The target was the ribonuclease P protein component from Lentisphaerota.

Target sequence: MDKSCSKIGKELLQYGDASKKINCFFRLKSEFDFVKNNSVKHVSKSMIILFADSEKEHLKIGIICGRKFCNKAVVRNRVRRIIKESFRLLWNNIKPAKLLIIPRRGAECLKTQDIQRELISTLKRMNLWKEEQTL

Starting antibody Fv, numbered sequentially along each chain: VH: EVQLQQSGPELVKPGASVKMSCKASGYEFTYDYMHWVKQKPGQGLEWIGYIDEYDGETKYNEKFKGKATLTSDKSSSTAYMELSSLASEDSAVYYCAREIVETSKYYWGQGTLVTVSA VL: NIMMTQSPSSLAVSAGEKVTMSCKSSQSLLEDDTFIDYLAWYQQKPGQSPKLLIYWASIRASGVPDRFTGSGSGTDFTLTISSVQAEDLAVYYCHQYLDGHTFGGGTKLEIK

A model of the two together, with the target as the first chain:
């Protein structure tokens, strides 16, 4: 099984120790479909998080930010970027899981720090937050 | 837990107008779309339009421009549809339906029967 | 303007039988970068408002029995009822919500 989720197309992201594989974003329709069909929904002010258990050692996420959210591609790309950045900054504090992130109306007005704060609160309620790593 | 309560049936004369309501509860009204849908007896569903409950922006099916007017009142969590210049073909059940945009889920009211009769 | 065509317009089956009905759109409902098909299925029992069965083409709404399955992608979609029950007597509508909103003409299901 290929453990890298995004070797095709996008650059590989490195988190923490350079010896670790960090590519953690869904790329395949089957990955999105699995979570859509096998998840528990959690709602926060700015996003909906669909959670499915992961049998793997790492967090893997997808973002559903399509034209129904906003018709302007520049806005959609910015929202994807701030969500990805928020997860990058919190990576070592999140337990293994498969997550789909669906931004809600109003997320386009937020900054990375706003999303981080909301994520931390939500992930704690989901029992997915861990305190063990500080770099 | 989202609930939509629509106003009661209306019996009206040709040429009159009617304004019906749809009150939302169990969810914050201002962050979603409220849709309106027409169904004539024994017939299918026809989309009329929506109102964006956040900023009041509306979009109409071209067939209903000039016939239907959509408004909302955030303070009472109530959406309204006014139908003007009523004729016999306007006799139908009219549904409100709340769209949760992020997940594309819809919650429907019980419908308002409008009967246009001389 | 996305047009929706349902078939058949009606069918009758015995309880316990499998039922399949079709919905076709004039344009693809698939959004490539999210892999979402913006297609929903509704059940409308006599005298009732429509009830959501399936959204995103294949995801069962909360409380919907697992005998209801949505499938297909792009322009061709199918609703399947694996073992029809007496309470499934209804008209079934598909609904596109990618661009504007369009309902199919409906498929009436009768139980013999």
């Amino acid at each position: 099984m290929d453990k890298s989720c995004s070797k095709i197309g996008k650059e590989l992201l490195q988190y923490g120790d350079a010896s670790k594989k960090i590519n953690c974003f869904f790329r395949l329709k089957s990955e999105f479909d699995f979570v859509k069909n096998n998840s528990v929904k959690h709602v926060s002010k700015s996003m909906i998080i669909l959670f499915a258990d992961s049998e793997k050692e790492h967090l893997k996420i997808g973002i559903i930010c399509g034209r129904k959210f906003c018709n302007k591609a520049v806005v959609r790309n910015r929202v994807r970027r701030i969500i990805k950045e928020s997860f990058r900054l919190l990576w070592n504090n999140i337990k293994p899981a498969k997550l789909l992130i669906i931004p809600r109306r109003g997320a386009e007005c937020l900054k990375t720090q706003d999303i981080q704060r909301e994520l931390i609160s939500t992930l704690k309620r989901m029992n997915l937050w861990k305190e063990e790593q500080t770099l | 837990e989202v609930q939509l309560q629509q106003s009661g049936p209306e019996l009206v004369k040709p040429g009159a107008s009617v304004k019906m309501s749809c009150k939302a509860s169990g969810y914050e009204f201002t962050y979603d779309y409220m849709h309106w849908v027409k169904q004539k007896p024994g017939q299918g569903l026809e989309w009329i339009g929506y109102i964006d409950e956040y900023d009041g922006e509306t979009k109409y099916n071209e067939k209903f421009k000039g016939k239907a007017t959509l408004t909302s009142d955030k303070s009472s969590s109530t959406a309204y549809m006014e139908l003007s210049s009523l004729a016999s073909e306007d006799s139908a059940v009219y549904y409100c339906a709340r769209e949760i945009v992020e997940t594309s889920k819809y919650y429907w009211g019980q419908g308002t029967l409008v009967t246009v009769s001389a | 303007n996305i047009m929706m065509t349902q078939s058949p317009s009606s069918l009758a089956v015995s309880a316990g039988e499998k039922v399949t009905m079709s919905c076709k759109s004039s344009q693809s409902l698939l959004e490539d970068d999210t892999f979402i098909d913006y297609l929903a299925w509704y059940q409308q029992k006599p005298g009732q408002s429509p009830k959501l069965l399936i959204y995103w083409a294949s995801i069962r709404a909360s409380g919907v029995p697992d005998r209801f399955t949505g499938s297909g992608s792009g322009t061709d979609f199918t609703l399947t009822i694996s073992s029809v029950q007496a309470e499934d007597l209804a008209v079934y509508y598909c609904h596109q919500y990618l661009d504007g909103h369009t309902f199919g003409g409906g498929t009436k299901l009768e139980i013999k």

All structures and binding outcomes below were predicted by a computational model, not measured.

## Round 1: VL 31, 33 and 97

Against the target, the VL E31N/D33N/Y97L form was predicted to perform far worse than the starting design, the first incumbent. VL Glu31 had hydrogen-bonded to the backbone of target Arg67, VL Asp33 had formed a salt bridge with target Arg80, and VL Tyr97 had rested against target Lys68. The variant could not be placed reliably. Removing two negative charges from beside a basic surface was a plausible cause, although the tyrosine change may have contributed.

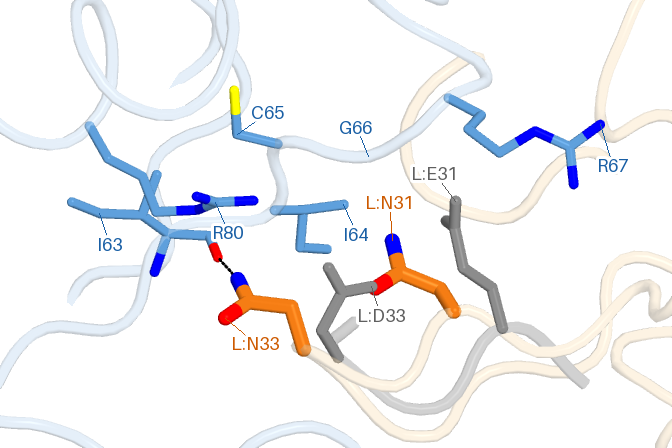
VL D33N/E31N near target Gly66, Arg67 and Arg80, with old side chains in gray, new ones in orange and target residues in blue. Dashes in these pictures mark polar contacts in a single prediction; the description keeps to bonds found in a majority of the models.

## Round 2: VH 27 and VL 38

The prediction for VH Y27T with VL Y38M was a large setback. VH Tyr27 had made no consistent target contact, whereas VL Tyr38 had packed against target Lys68. No dependable binding geometry emerged. A flat ring may support the lysine's long side chain better than flexible methionine does, though the VH change could also have disturbed its own loop.

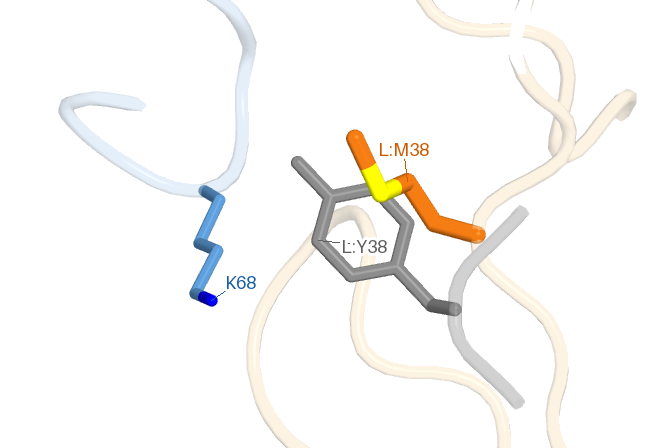
VL Y38M beside target Lys68.

## Round 3: VL 31 and 38

With VL E31Q/Y38T, the binder was predicted to underperform the incumbent by a wide margin. The original residues had together engaged target Gly66, Arg67 and Lys68, and without them the binder's placement was uncertain. Glutamine lacks glutamate's charge and threonine lacks tyrosine's reach, so either could have loosened the hold on this basic loop.

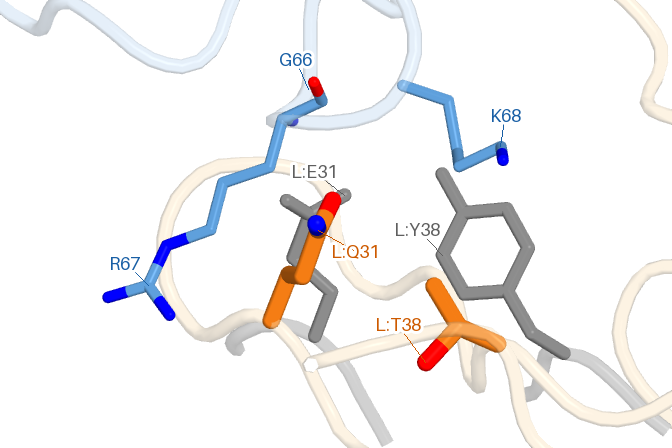
VL E31Q/Y38T with target Gly66, Arg67 and Lys68.

## Round 4: VH 30 and 100, VL 98

The form carrying VH T30Y/I100E and VL L98D performed better than the incumbent in the model and replaced it. None of the three original residues had touched the target consistently. VH Glu100 now formed a salt bridge with target Lys41, VL Asp98 formed another with target Arg67, and VH Tyr30 grazed target Arg105.

Elsewhere, VH Tyr31 gained contacts with target Lys45 and Arg104, while VH Glu99 lost its salt bridge to target Lys68 and VL Phe35 its backbone hydrogen bond to target Lys36. Better charge complementarity was a likely explanation for the net gain, but no change was isolated.

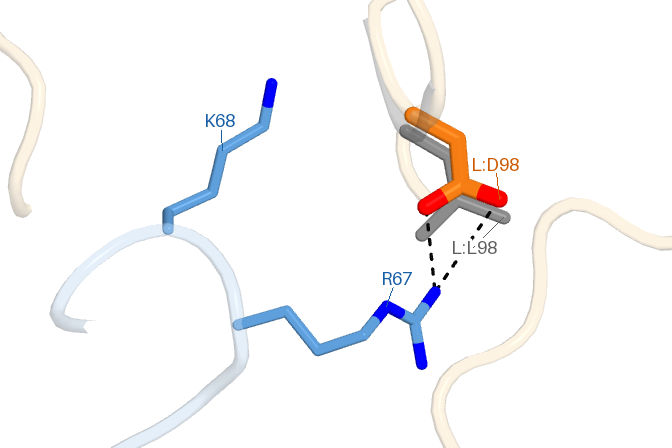
VL L98D with target Arg67 and Lys68.

## Round 5: VH 30, 33 and 53

VH Y30T/Y33T/E53N amounted to a predicted setback. Both tyrosines had lightly touched target Arg105, and neither shorter threonine kept that contact. VH position 53 had no stable partner before or after. The loss of aromatic surface around the arginine may have mattered, although such faint contacts explained the result only weakly.

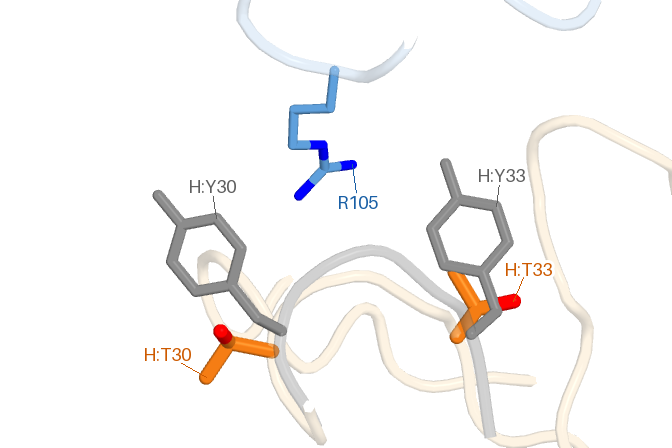
VH Y30T/Y33T near target Arg105.

## Round 6: VL 35, 59 and 97

On assessment of VL F35L/I59A/Y97G, computed binding fell far below the incumbent's, and the binder shifted on the target. VL Phe35 had lain against target Lys29 and Phe32, but leucine kept only Lys29. VL Ala59 merely brushed target Lys36 and Asn37, where isoleucine had packed against the lysine. VL Gly97 retained the backbone hydrogen bond to target Lys68. New bonds to that lysine from VH Glu99 and Ser104 apparently did not offset the lost nonpolar bulk.

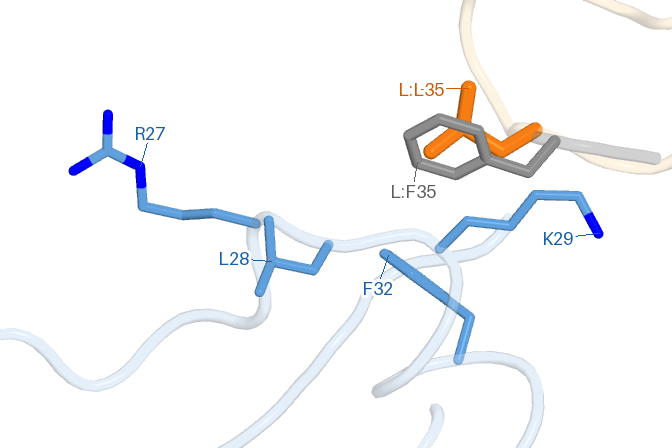
VL F35L with target Leu28, Lys29 and Phe32.

## Round 7: VH 106 and VL 59

Against the target, the form with VH Y106H and VL I59T was expected to perform worse than the incumbent. VL Thr59 exchanged packing against target Lys36 for a hydrogen bond to neighboring Asn37. VH position 106 made no lasting contact in either form, but VH Glu102 lost its packing with target Ile48. A surface hydrogen bond competes with water and may have been poor compensation.

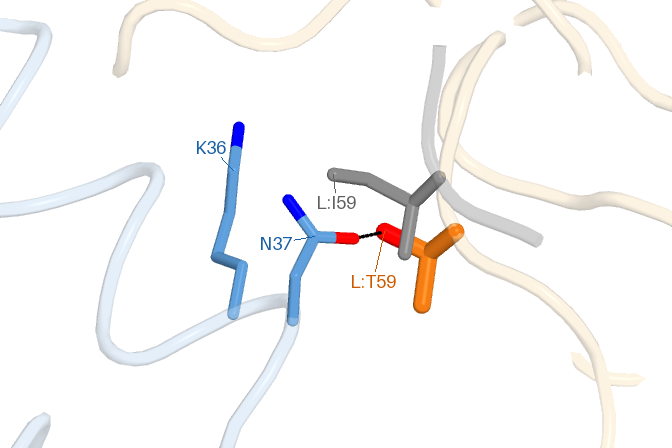
VL I59T beside target Lys36 and Asn37.

## Round 8: VL 30 and 34

The computed result for VL L30F/T34V was an improvement, and both changes were carried forward. VL Thr34 had packed against target Ile64, and valine added the adjacent Cys65. VL Phe35 also recovered its backbone hydrogen bond to target Lys36. Replacing a hydroxyl with a methyl group probably suited this nonpolar patch. VL Phe30, like the leucine before it, only skimmed target Arg67, though it may have helped shape the loop.

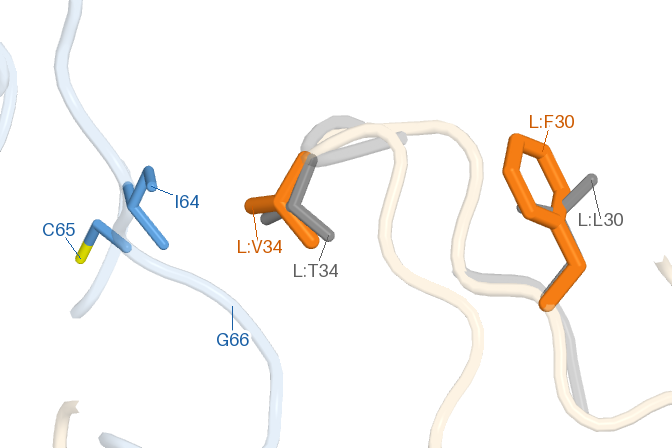
VL T34V/L30F with target Ile64, Cys65 and Gly66.

## Round 9: VH 28 and 106, VL 59

With VH E28D/Y106H and VL I59T, the binder was predicted to perform like the incumbent, which was retained. Neither VH position engaged the target steadily, and VL Thr59 reduced the packing against target Lys36 to glancing contacts with Lys36 and Asn37. VH Glu102 lost its salt bridge to target Arg104, while VH Glu99 regained one to target Lys68 and VL Ile36 met target Ile64. These shifts may have cancelled out. Two of the changes had fared worse in round 7, suggesting that their effect depended on context.

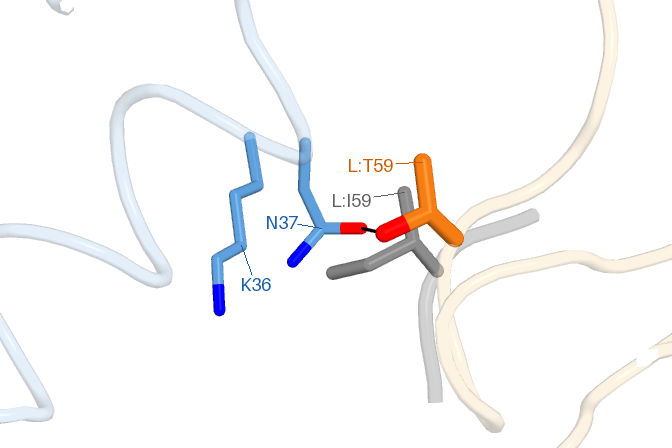
VL I59T with target Lys36 and Asn37.

## Round 10: VH 102 and VL 59

The form combining VH E102S and VL I59V showed better predicted binding than the incumbent and succeeded it. VH Ser102 gave up glutamate's salt bridge to target Arg104, kept the packing with target Ile48 and Ile102, and hydrogen-bonded to the backbone of target Pro103. VH Thr103 also settled against target Ile48, and VH Tyr31 against target Lys45.

A small polar residue may have fitted these target strands more closely than a long charged one. VL Val59 preserved the contact with target Lys36, and its share of the gain was unresolved.

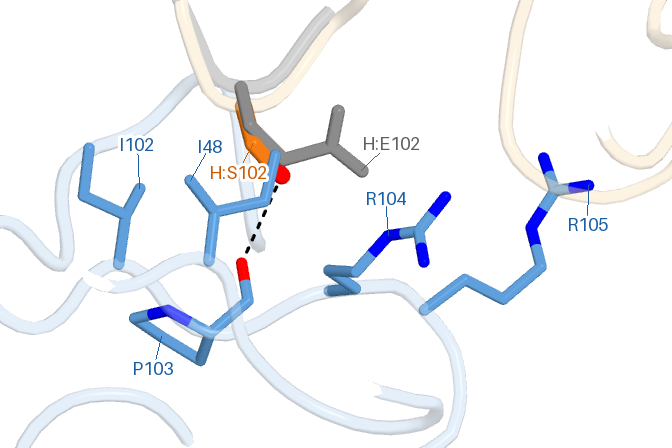
VH E102S among target Ile48, Ile102, Pro103 and Arg104.

## Round 11: VH 31 and 54, VL 38

For VH Y31H/Y54V with VL Y38S, the model indicated a large setback. VH Tyr31 had hydrogen-bonded to the backbone of target Lys45 and packed against Lys45 and Arg104, whereas histidine only grazed target Arg105. VL Tyr38 had leaned on target Arg67 and Lys68, but serine scarcely reached the lysine. VH Val54 kept the packing with target Arg105, although VH Tyr30 lost its backbone hydrogen bond there. The contacts thus pointed mainly to VH Y31H and VL Y38S, without separating them.

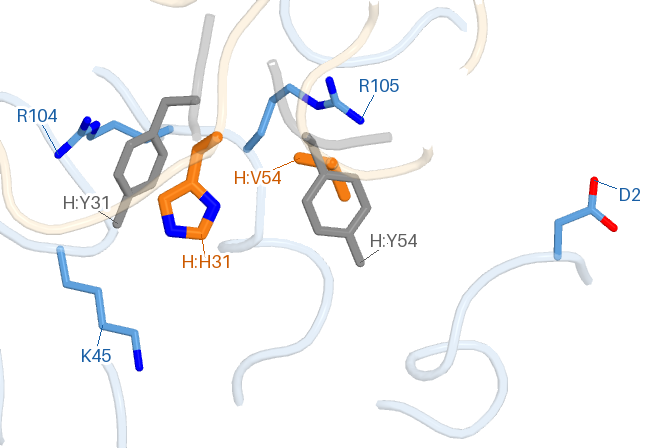
VH Y31H/Y54V with target Lys45, Arg104 and Arg105.

## Round 12: VL 34 and 38

Assessed with VL V34I/Y38D, the binder fell far short of the incumbent in predicted binding. VL Val34 had contacted target Ile64 and Cys65, and VL Tyr38 target Arg67 and Lys68, but the variant gave no trustworthy complex for comparison. Aspartate's complementary charge may have been no substitute for an aromatic ring, or the larger isoleucine may have crowded its site.

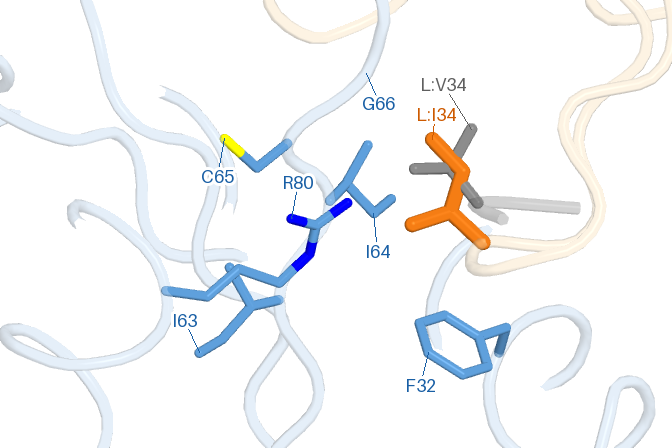
VL V34I near target Phe32, Ile64 and Cys65.

## Round 13: VH 30, VL 34 and 59

Against the target, the form with VH Y30T and VL V34T/V59T was modelled as far worse than the incumbent. VH Tyr30 had by then both packed against target Arg105 and bonded to it through the backbone, while the VL valines had covered target Ile64, Cys65 and Lys36. The new binding geometry was unresolved. Placing small polar threonines at three packing sites probably weakened several parts of the interface at once.

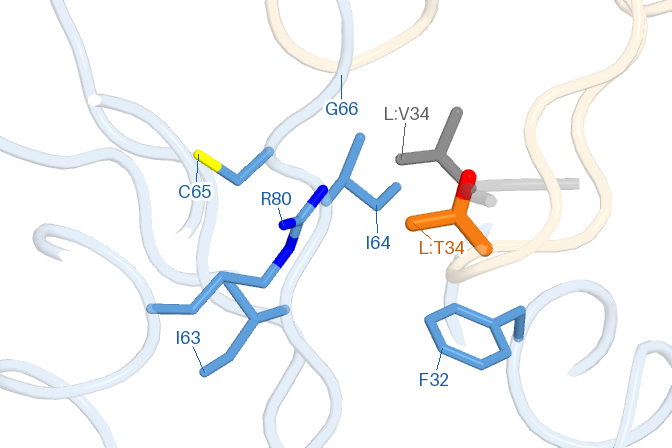
VL V34T near target Phe32, Ile64 and Cys65.

## Round 14: VH 30 and 103

The predicted outcome of VH Y30H/T103P was a setback. VH His30 did not maintain tyrosine's contacts with target Arg105, and VH Pro103 traded threonine's packing against target Ile48 for a faint touch on target Lys41. Hydrogen bonds from VH Tyr31, VH Ser102 and VL Asp98 also disappeared, although VH Tyr33 gained one to target Arg105. Proline's restricted backbone may have reshaped CDR-H3, compounding the loss of the tyrosine.

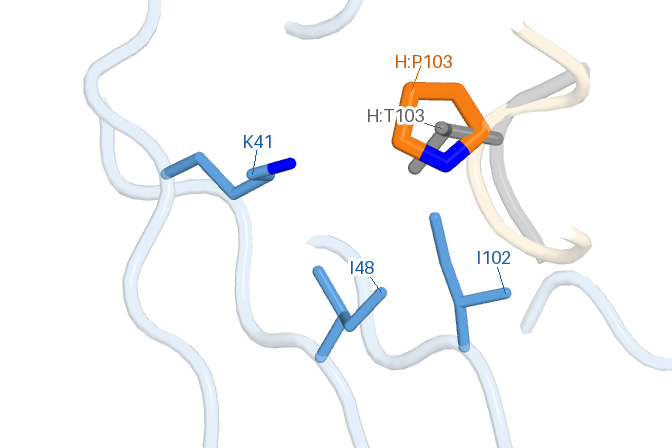
VH T103P with target Lys41, Ile48 and Ile102.

## Round 15: VH 101 and 102

With VH V101I/S102N, the binder was computed to perform like the incumbent, and the changes were not kept. VH Ile101 packed against target Lys68 as valine had. VH Asn102 preserved the contact with target Ile102 and the hydrogen bond to target Pro103, but not the contact with target Ile48. VL Tyr38 also lost its packing with target Arg67. The slightly larger side chains seemed tolerated because they served much the same roles.

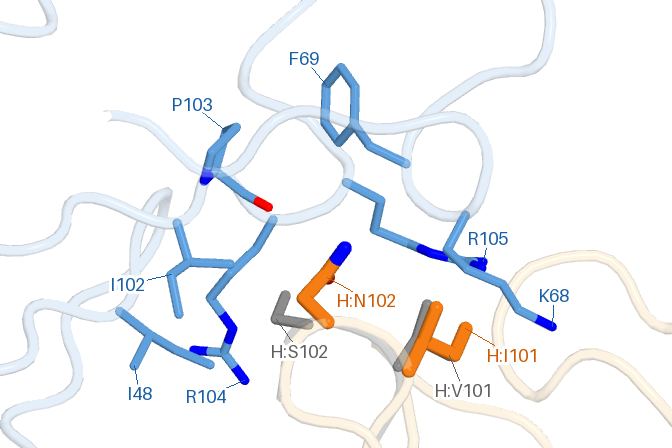
VH S102N/V101I with target Ile48, Lys68, Ile102 and Pro103.

## Final design and target preferences

The best design came from round 10 and was predicted to bind far better than the start, with a confidently modelled interface. It carried VH T30Y/I100E/E102S and VL L30F/T34V/I59V/L98D.

Final sequence: VH: EVQLQQSGPELVKPGASVKMSCKASGYEFYYDYMHWVKQKPGQGLEWIGYIDEYDGETKYNEKFKGKATLTSDKSSSTAYMELSSLASEDSAVYYCAREEVSTSKYYWGQGTLVTVSA VL: NIMMTQSPSSLAVSAGEKVTMSCKSSQSLFEDDVFIDYLAWYQQKPGQSPKLLIYWASVRASGVPDRFTGSGSGTDFTLTISSVQAEDLAVYYCHQYDDGHTFGGGTKLEIK

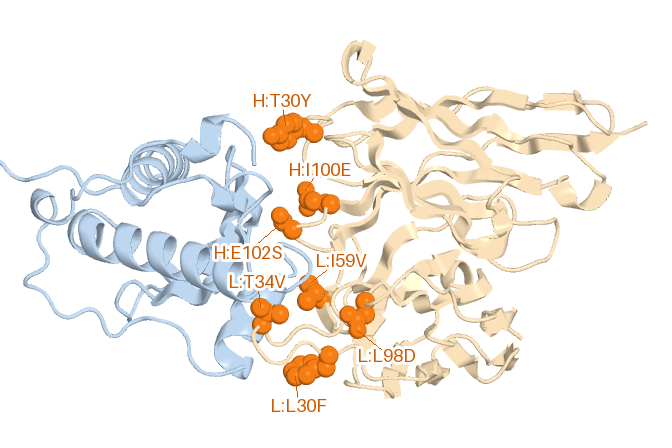
The final complex, with the target in pale blue, the binder in pale orange and side chains that differ from the start as orange spheres.

The predictions favored acidic side chains opposite the target's basic ones: VH Asp52 at Arg105, VH Glu100 at Lys41, and VL Glu31 and Asp98 at Arg67. They also favored aromatic rings, with VH Tyr30 and Tyr31 covering target Lys45, Arg104 and Arg105, VL Tyr38 against target Arg67 and Lys68, and VL Phe35 against target Lys29 and Phe32.

Compact residues suited other sites. Valine was favored at VL 34, facing target Ile64 and Cys65, and valine or isoleucine at VL 59, facing target Lys36. At VH 102, the preference was for a small neutral residue able to hydrogen-bond to the backbone of target Pro103, even at the cost of a salt bridge.

The predictions argued against neutralizing VL Glu31, shrinking the interface aromatics, making the VL valines polar or placing proline at VH 103. Every variant lacking VL Tyr38 was predicted to bind far worse. Because changes always came in groups, each single-position preference remained an inference.